# Substitutions in an antibody Fv against ribosomal protein uL22

## The starting design

The starting design was an antibody Fv set against helices and loops of uL22, a protein of the bacterial large ribosomal subunit. All structures and binding outcomes here were computed, not measured.

Target: METRAILRFVRVPPRKARLVIDLIRGRDVQEAVTIVRFTPKRAARVIGKVLRSAMANAQHNHGVRDVDRLYVKAAFVNEGPRWKRWTPRAMGRATPIRKRTSHITIVLDERPAS

Starting design: VH: QVQLQESGPGLVKPSETLSLTCTVSGFIIGRDWLHWVRQAPGKGLEWLGVILPNGIEFYNTPFTSRLTISVDTSKNQFSLKLSSVTAADTAVYYCARDDSEGTMHWGQGTLVTVSS VL: EIVLTQSPDFQSVTPKEKVTITCRASQSVSSSRHWYQQKPDQSPKLLIKHRDERESGIPSRFSGSGSGTDFTLTINSLEAEDAATYYCQQRSGLLRTFGQGTKLEIK

Predicted structure:
């Protein structure tokens, strides 16, 4: 049974988020948790929250409870809107800064029994 | 198809450093986990360690002080260095890649003998 | 630390017979239990992944099962070409562990 978690409008650039997402795609959930834990990046902390939310969603589905069989069936990052920031400058003019955001999706499922 | 080939000296003297290189063809090193496994003559398989695409290294406990695994993406190669070797380190050494679908792809193995 | 203990260490079997190899983990592990076949002077070959999924190209006489700490590899109707050493592997986080191996000979 498929379960998912989505975190939208994350202030992490899509490229940085994808570097972590690509490490966990297809992996058993136990491996994915370990990868995220050992990756010292803000993107990894955010993705860890999404992964934990997907795991909690899987647990709420009482029809499926072999946690040892959970794997990351799909994981992807969509580009979100860009946020503009203005930083003060000494010459009285703010400099626009464009910050990319991301929508992070993690889909968990149980591996099929033979 | 992806191929892995181990290379390096077949004979290493005790107390020196064993150094092996795994050359990967048919695939660019980038997403898969890269492992080293060894097998002493007549013995079972012994997992040594892994390096992940983001540079995380994880070593089997007996080897944490002596083993280094590294990647050279420009040459599509990864390497093993095992310091302070003894006769107990004589083995066939395999490189392997672990794809995200759970399939391990093994090299052919190379025998390294530690002898004076 | 996880230790995998296989049983038997060695077995001499007649072709066409059923063979069961067991692998016991020292503690409960994930269902990602792999089985490898290794013939003399060859690299290990993956037979079963994730406890019970046959790798592509592996004959249907090979099957895997188990849960918790106890896992099995079954070979129905053994063939002469199945003479080899068999290893179970567990995969917990970043750690990989192999069992000590089971050698099958065919008579």
């Amino acid at each position: 049974m498929e379960t998912r978690a989505i975190l939208r409008f994350v202030r992490v650039p899509p490229r940085k988020a994808r570097l972590v997402i690509d490490l966990i795609r297809g992996r058993d959930v136990q491996e994915a948790v370990t990868i995220v834990r050992f990756t010292p990046k803000r993107a990894a902390r955010v993705i860890g929250k999404v992964l934990r939310s997907a795991m909690a969603n899987a647990q709420h589905n009482h029809g499926v409870r072999d946690v040892d069989r959970l794997y990351v069936k799909a994981a992807f990052v969509n580009e979100g809107p860009r946020w503009k920031r203005w930083t003060p400058r000494a010459m009285g003019r703010a400099t626009p800064i464009r910050k990319r955001t991301s929508h992070i999706t993690i889909v968990l499922d149980e591996r099929p029994a033979s | 198809q992806v191929q892995l080939q181990e290379s390096g000296p077949g004979l290493v003297k005790p107390s020196e450093t064993l150094s092996l290189t795994c050359t990967v063809s048919g695939f660019i090193i980038g997403r898969d986990w890269l492992h080293w496994v060894r097998q002493a003559p007549g013995k079972g398989l012994e997992w040594l360690g892994v390096i992940l695409p983001n540079g995380i290294e994880f070593y089997n406990t007996p080897f944490t002080s002596r083993l280094t695994i590294s990647v050279d993406t420009s040459k599509n190669q990864f390497s093993l260095k095992l310091s302070s070797v003894t006769a107990a380190d004589t083995a066939v050494y395999y490189c392997a890649r672990d794809d995200s679908e759970g399939t391990m792809h093994w090299g052919q193995g190379t025998l390294v003998t530690v002898s004076s | 630390e996880i230790v995998l203990t296989q049983s038997p260490d060695f077995q001499s079997v007649t072709p066409k017979e059923k063979v069961t190899i067991t692998c016991r983990a020292s503690q409960s592990v994930s269902s990602s239990r792999h089985w490898y076949q290794q013939k003399p002077d060859q690299s290990p070959k993956l037979l079963i992944k994730h406890r019970d999924e046959r790798e592509s190209g592996i004959p249907s006489r090979f099957s895997g099962s188990g849960s918790g700490t106890d896992f099995t590899l079954t070979i129905n109707s053994l063939e002469a070409e199945d003479a080899a050493t068999y290893y179970c592997q567990q995969r917990s986080g970043l750690l990989r562990t192999f069992g000590q191996g089971t050698k099958l000979e065919i008579k």

Numbering is sequential along each chain. Binder residues are marked VH or VL, and unmarked residues belong to the target.

VH covered a largely hydrophobic patch: VH W33 lay against R27, E31 and I35, VH P53 and VH N54 against L23, and VH I56 against F38. Salt bridges joined VH D98 to R27 and VH R31 to D22.

VL faced a more charged surface. VL R91 and VL R96 paired with E31, though both sat near the positive R27, and VL S32 hydrogen-bonded to D28. Further along, VL R51 paired with D66 and VL D52 with R69.

## VL V29Y/R91H

VL V29Y/R91H left the predicted hold on the target about as it was. VL Y29, like the valine, only grazed D68. VL H91 gave up the salt bridge to E31 but also removed a positive charge near R27, and these effects may have cancelled. The starting design remained the running best.

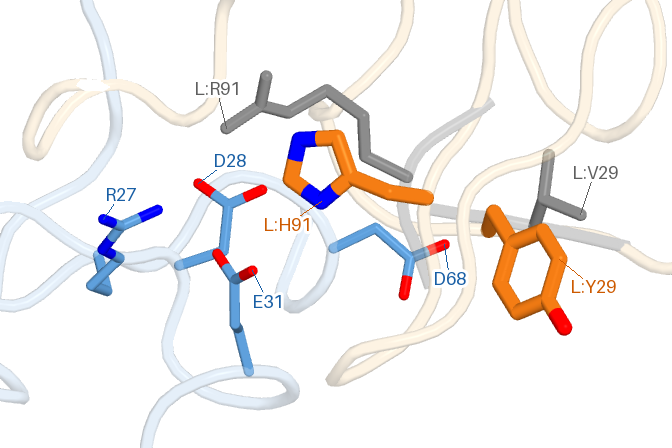
VL V29Y/R91H near target R27, D28, E31 and D68, with old side chains gray, new ones orange and target residues blue. Each close-up shows one of several predicted models, with close polar atoms joined by dashes; a bond that most other predictions lack is treated as absent in the text.

## VL S32R/R91K

VL S32R/R91K was flagged as a possible affinity gain and became the running best. Where serine had hydrogen-bonded to D28, VL R32 formed salt bridges with D28 and E31 and hydrogen-bonded to Q30. VL K91 still paired with E31 without crowding R27. Both changes plausibly suited this acidic patch, but their contributions were not separated.

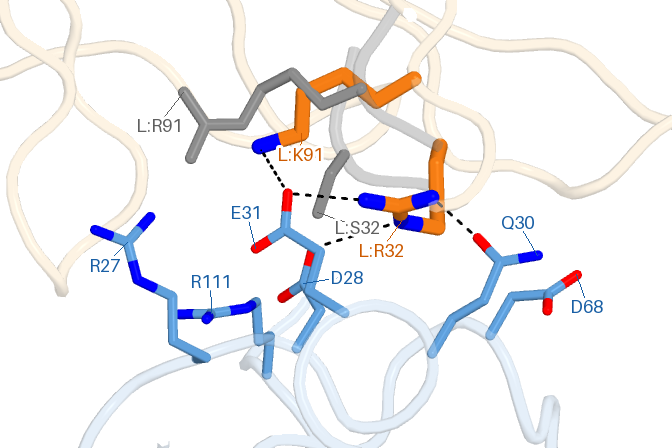
VL S32R/R91K with target R27, D28, Q30 and E31.

## VH R31E/VL R96N

Carrying VH R31E/VL R96N, the binder was predicted to be far weaker than the running best. VH R31 had only brushed D22 and R27, while VL R96 had paired with E31. The variant could not be placed reliably, so any explanation is tentative, but removing positive charges and adding an acid near D22 may have spoiled the charge match.

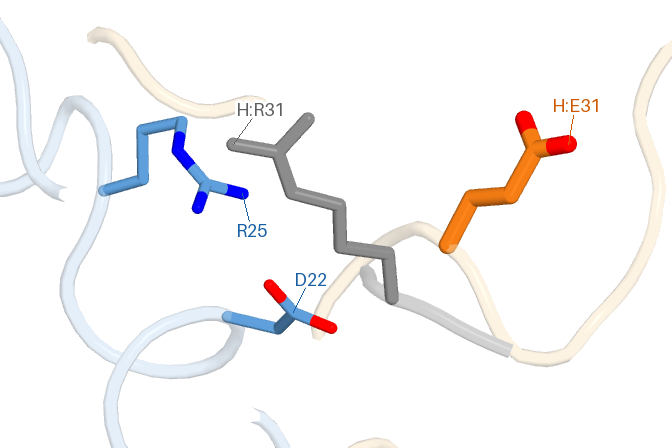
VH R31E beside target D22 and R25.

## VH D98F/VL R32E

The variant VH D98F/VL R32E gave a predicted affinity loss. VH F98 rested on R27 but lacked the aspartate's salt bridge and backbone hydrogen bond. VL E32 left D28, Q30 and E31 to pair with R69. That pairing, and a new one between VL K91 and D28, apparently did not compensate.

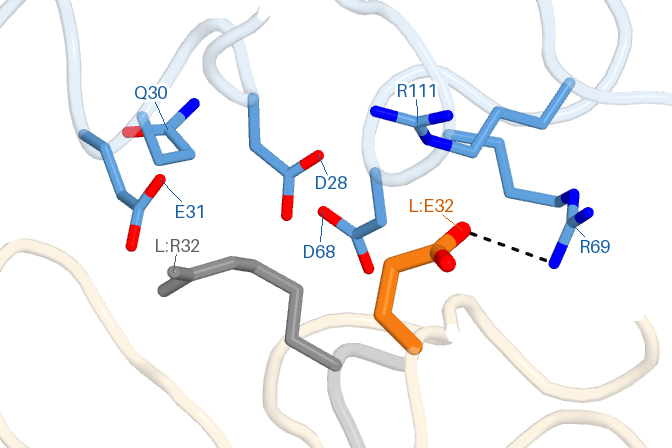
VL R32E among target D28, Q30, E31 and R69.

## VH W33Y/VL K91Y

VH W33Y/VL K91Y loosened the modelled hold on the target. VH Y33 stayed against R27 and I35 and hydrogen-bonded to the L23 backbone, but lost contact with E31. VL Y91 traded the salt bridge to E31 for a hydrogen bond to D28. Reduced engagement of E31 was one possible cause.

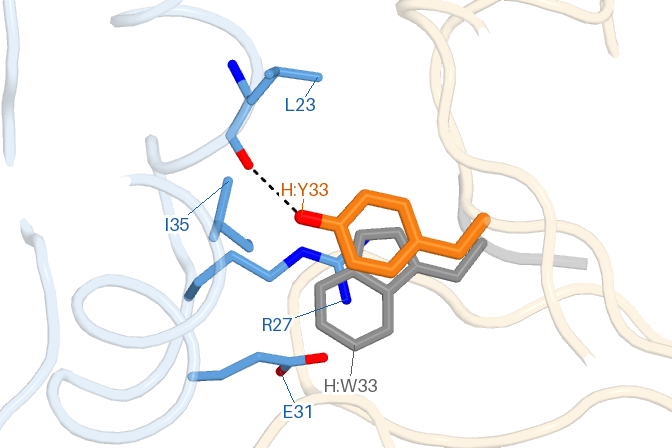
VH W33Y with target L23, R27, E31 and I35.

## VL S31N/L94M

VL S31N/L94M registered as a possible gain in predicted affinity, and both substitutions were carried forward. VL N31 preserved the serine's hydrogen bonds to D66 and D68 and fitted more closely against D66. The longer, flexible VL M94 reached E31 as well as T34. VH L52 also settled against I35, and VH F58 against T34 and F38, suggesting a snugger fit along that helix.

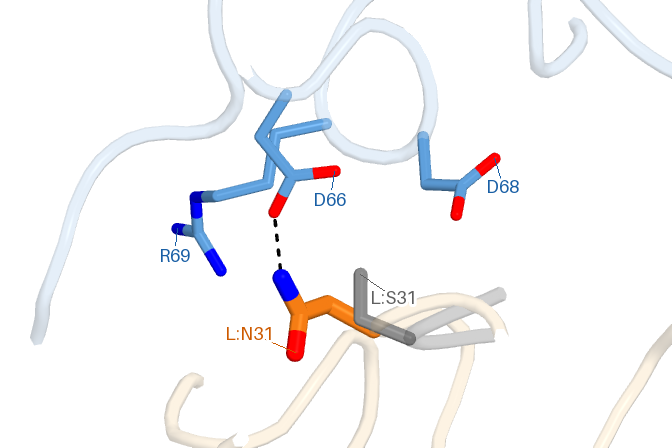
VL S31N near target D66, D68 and R69.

## VH R31K/VL R32K

With VH R31K/VL R32K, the binder was expected to be weaker than the running best. VH K31 lost what had been a marginal contact with R27. VL K32 held on to Q30 and D68 but no longer bridged D28 and E31, although VL K91 picked up both. Positive charge alone seemed insufficient at VL 32, perhaps because arginine's broad guanidinium group spans neighboring acids better.

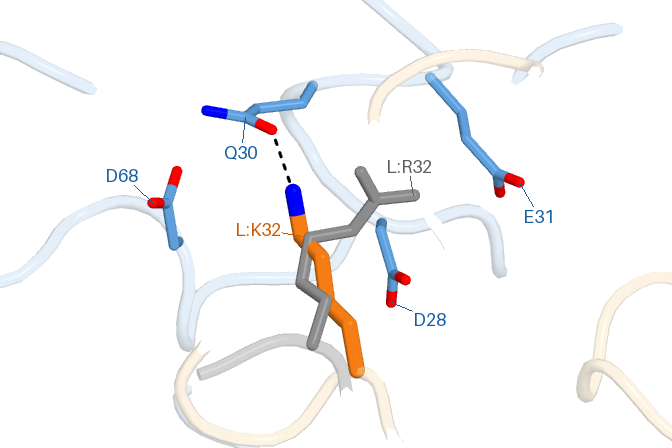
VL R32K with target D28, Q30, E31 and D68.

## VH L52V/VL N31R

VH L52V/VL N31R led to a computed loss of affinity. VH V52 retained contact with I35 and added L23. VL R31 gave up the asparagine's hydrogen bonds to D66 and D68 and lay against R69, where repulsion between positive charges may have added to the cost.

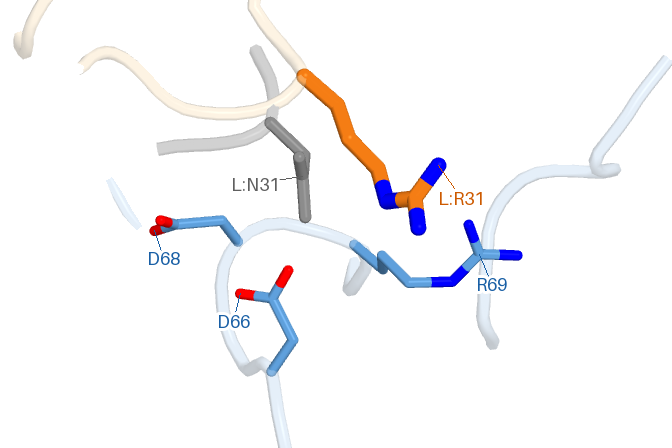
VL N31R beside target D66, D68 and R69.

## VH W33F/VL R54S

VH W33F/VL R54S left the predicted hold essentially unchanged, and the running best stood. VH F33 kept the tryptophan's contacts with R27 and I35, though not E31, so a smaller ring appeared adequate. Neither residue at VL 54 engaged the target steadily. VL R32 lost its bridge to E31, perhaps offset by VL K91 pairing with D28.

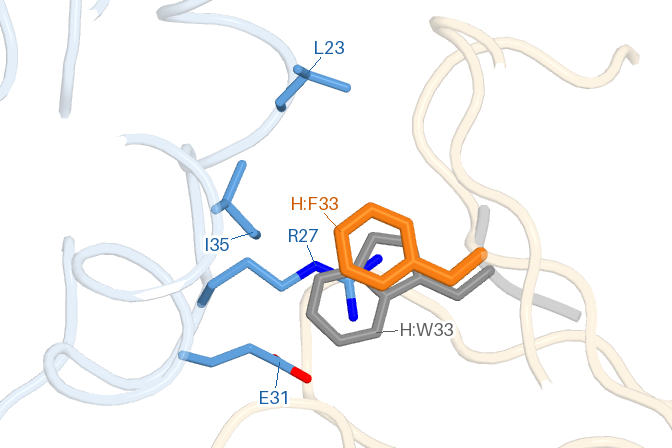
VH W33F among target L23, R27, E31 and I35.

## VH W33F/VL D52S

VH W33F/VL D52S was flagged as possibly neutral for predicted affinity and was not kept. Phenylalanine again covered R27 and I35. VL S52 lost the aspartate's salt bridge to R69 and only skimmed S114, which suggested that this pairing was dispensable, at least while VL K91 gained bridges to D28 and E31.

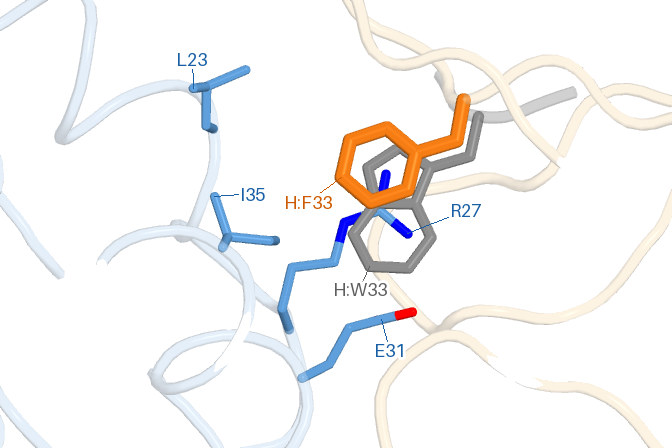
VH W33F with target L23, R27, E31 and I35.

## VL R32S/H50D

Carrying VL R32S/H50D, the binder was modelled as weaker than the running best. Restoring serine reduced the network of VL R32 to a hydrogen bond with D28. VL D50 gained a salt bridge to R111 but lost the histidine's backbone hydrogen bond to R69, and VL N31 lost its bonds to D66 and D68. The new bridge seemingly could not cover these losses.

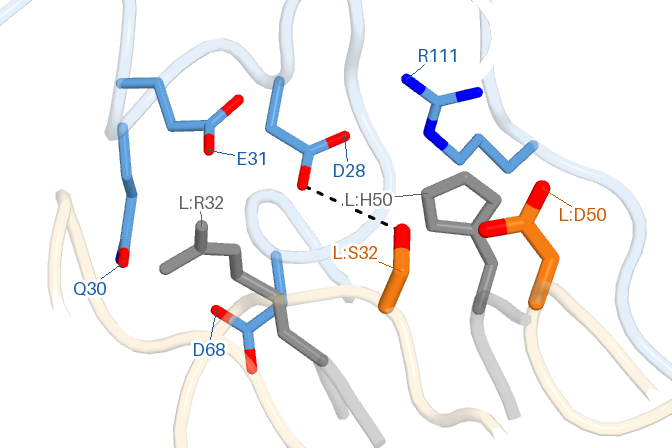
VL R32S/H50D near target D28, Q30, E31 and R111.

## VL N31K/H50D

The variant VL N31K/H50D gave a large predicted affinity loss. VL K31 contacted D68 but let go of D66. This time VL D50 made no bridge to R111 and scarcely reached R69. VL R32 also lost E31 and sat near the positive R111, so the disturbance appeared to spread beyond the substituted positions.

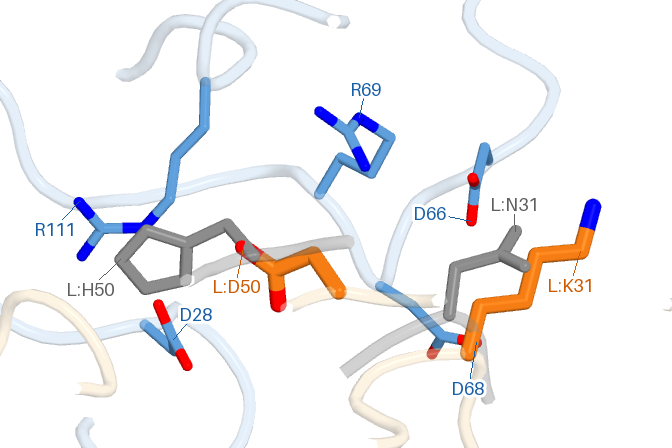
VL N31K/H50D with target D66, D68, R69 and R111.

## VH W33Y/D98E

VH W33Y/D98E tightened the predicted hold and became the running best. VH Y33 kept a ring against R27 and I35 while adding hydrogen bonds to R27 and the L23 backbone. VH E98 preserved the salt bridge and backbone hydrogen bond to R27, despite lying near the negative E31.

VH W33Y had earlier fared worse alongside VL K91Y. Its value may therefore depend on its surroundings, or the accompanying substitutions may have decided both outcomes.

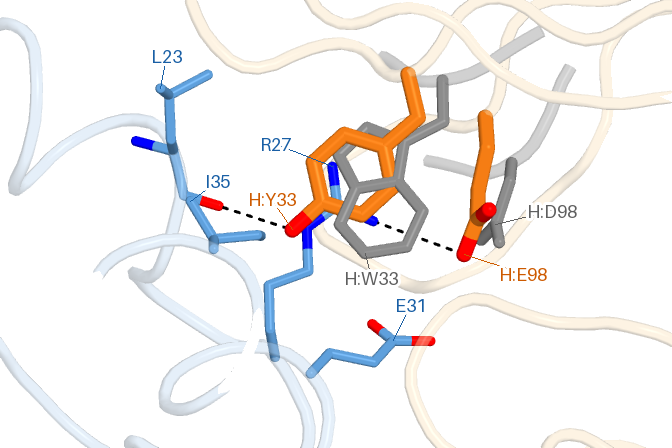
VH W33Y/D98E around target L23, R27, E31 and I35.

## VH F58I/VL D52Y

The prediction for VH F58I/VL D52Y flagged a possible affinity loss. VH I58 lost the phenylalanine's contacts with T34 and F38. VL Y52 leaned on A113 and S114, where aspartate had made only glancing contact. Packing against the target's chain end was probably a poor exchange for aromatic packing on the helix.

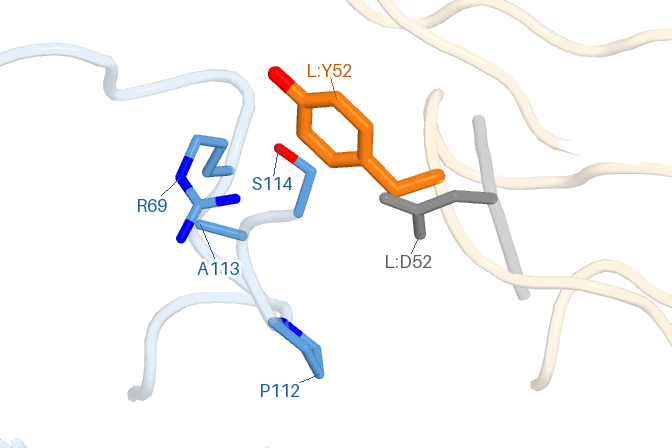
VL D52Y near target R69, P112, A113 and S114.

## VH D99K/G102R

With VH D99K/G102R, the binder was predicted to be far weaker than the running best. VH K99 lost the backbone hydrogen bond to R27, and VH R102, like the glycine, found no lasting partner. VH E101 came near the acidic D28 and E31, while VH Y33 lost I35. Adding positive charges and replacing a flexible glycine may have reshaped CDR-H3.

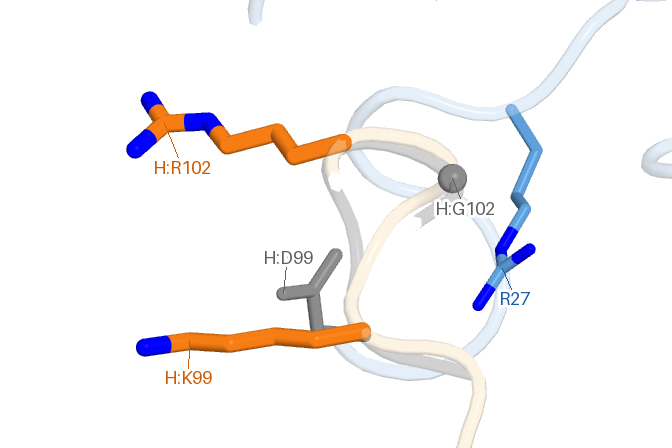
VH D99K/G102R with target R27.

## VH F58H/VL R51K

VH F58H/VL R51K produced a large loss in computed affinity. The more polar VH H58 retained F38 but not T34, and VL K51 sat near R69 just as arginine had. Hydrogen bonds from VH Y33 to L23 and from VL H50 to R69 disappeared. These modest changes did not fully explain the size of the drop.

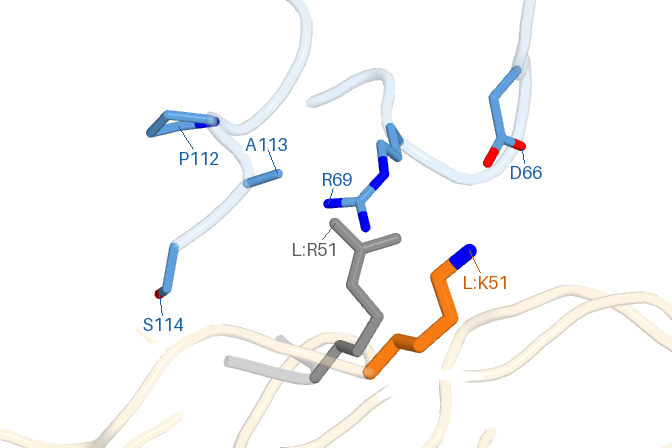
VL R51K beside target D66, R69 and S114.

## The final design

The overall best carried VH W33Y/D98E and VL S31N/S32R/R91K/L94M. It was predicted to bind far better than the starting design, with a confidently modelled interface.

Final design: VH: QVQLQESGPGLVKPSETLSLTCTVSGFIIGRDYLHWVRQAPGKGLEWLGVILPNGIEFYNTPFTSRLTISVDTSKNQFSLKLSSVTAADTAVYYCAREDSEGTMHWGQGTLVTVSS VL: EIVLTQSPDFQSVTPKEKVTITCRASQSVSNRRHWYQQKPDQSPKLLIKHRDERESGIPSRFSGSGSGTDFTLTINSLEAEDAATYYCQQKSGMLRTFGQGTKLEIK

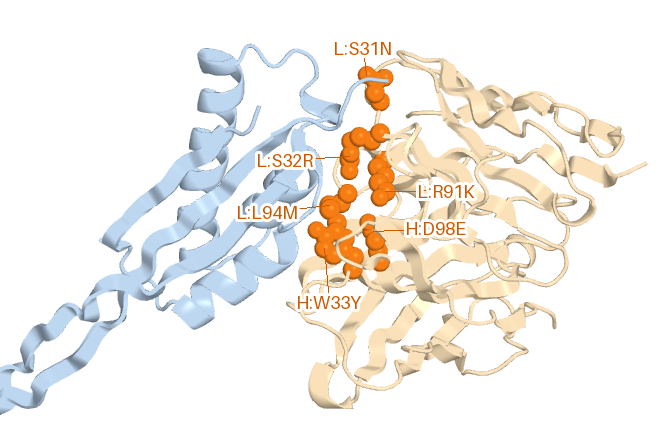
The final complex, with the target pale blue, the binder pale orange and side chains that differ from the start as orange spheres.

## What this target wants from a binder

Because substitutions came in pairs, preferences at single positions are inferences. At the acidic D28 and E31, the predictions favor arginine at VL 32, supported by positive side chains at VL 91 and VL 96. Around R27 they favor an acid at VH 98, backbone hydrogen bonds from CDR-H3 and an aromatic ring at VH 33, with VH Y33 and VH E98 the best combination tried.

For L23, T34, I35 and F38, they favor hydrophobic partners such as VH L52, VH F58 and VL M94. Near D66, D68, R69 and R111, they favor the neutral, polar VL N31 and retention of VL H50.

The predictions argue against replacing VL R32 or VH F58, even conservatively, and against a positive charge at VL 31 or aspartate at VL 50. They also disfavor adding positive charges to CDR-H3 or stripping them from VH 31 and VL 96 together.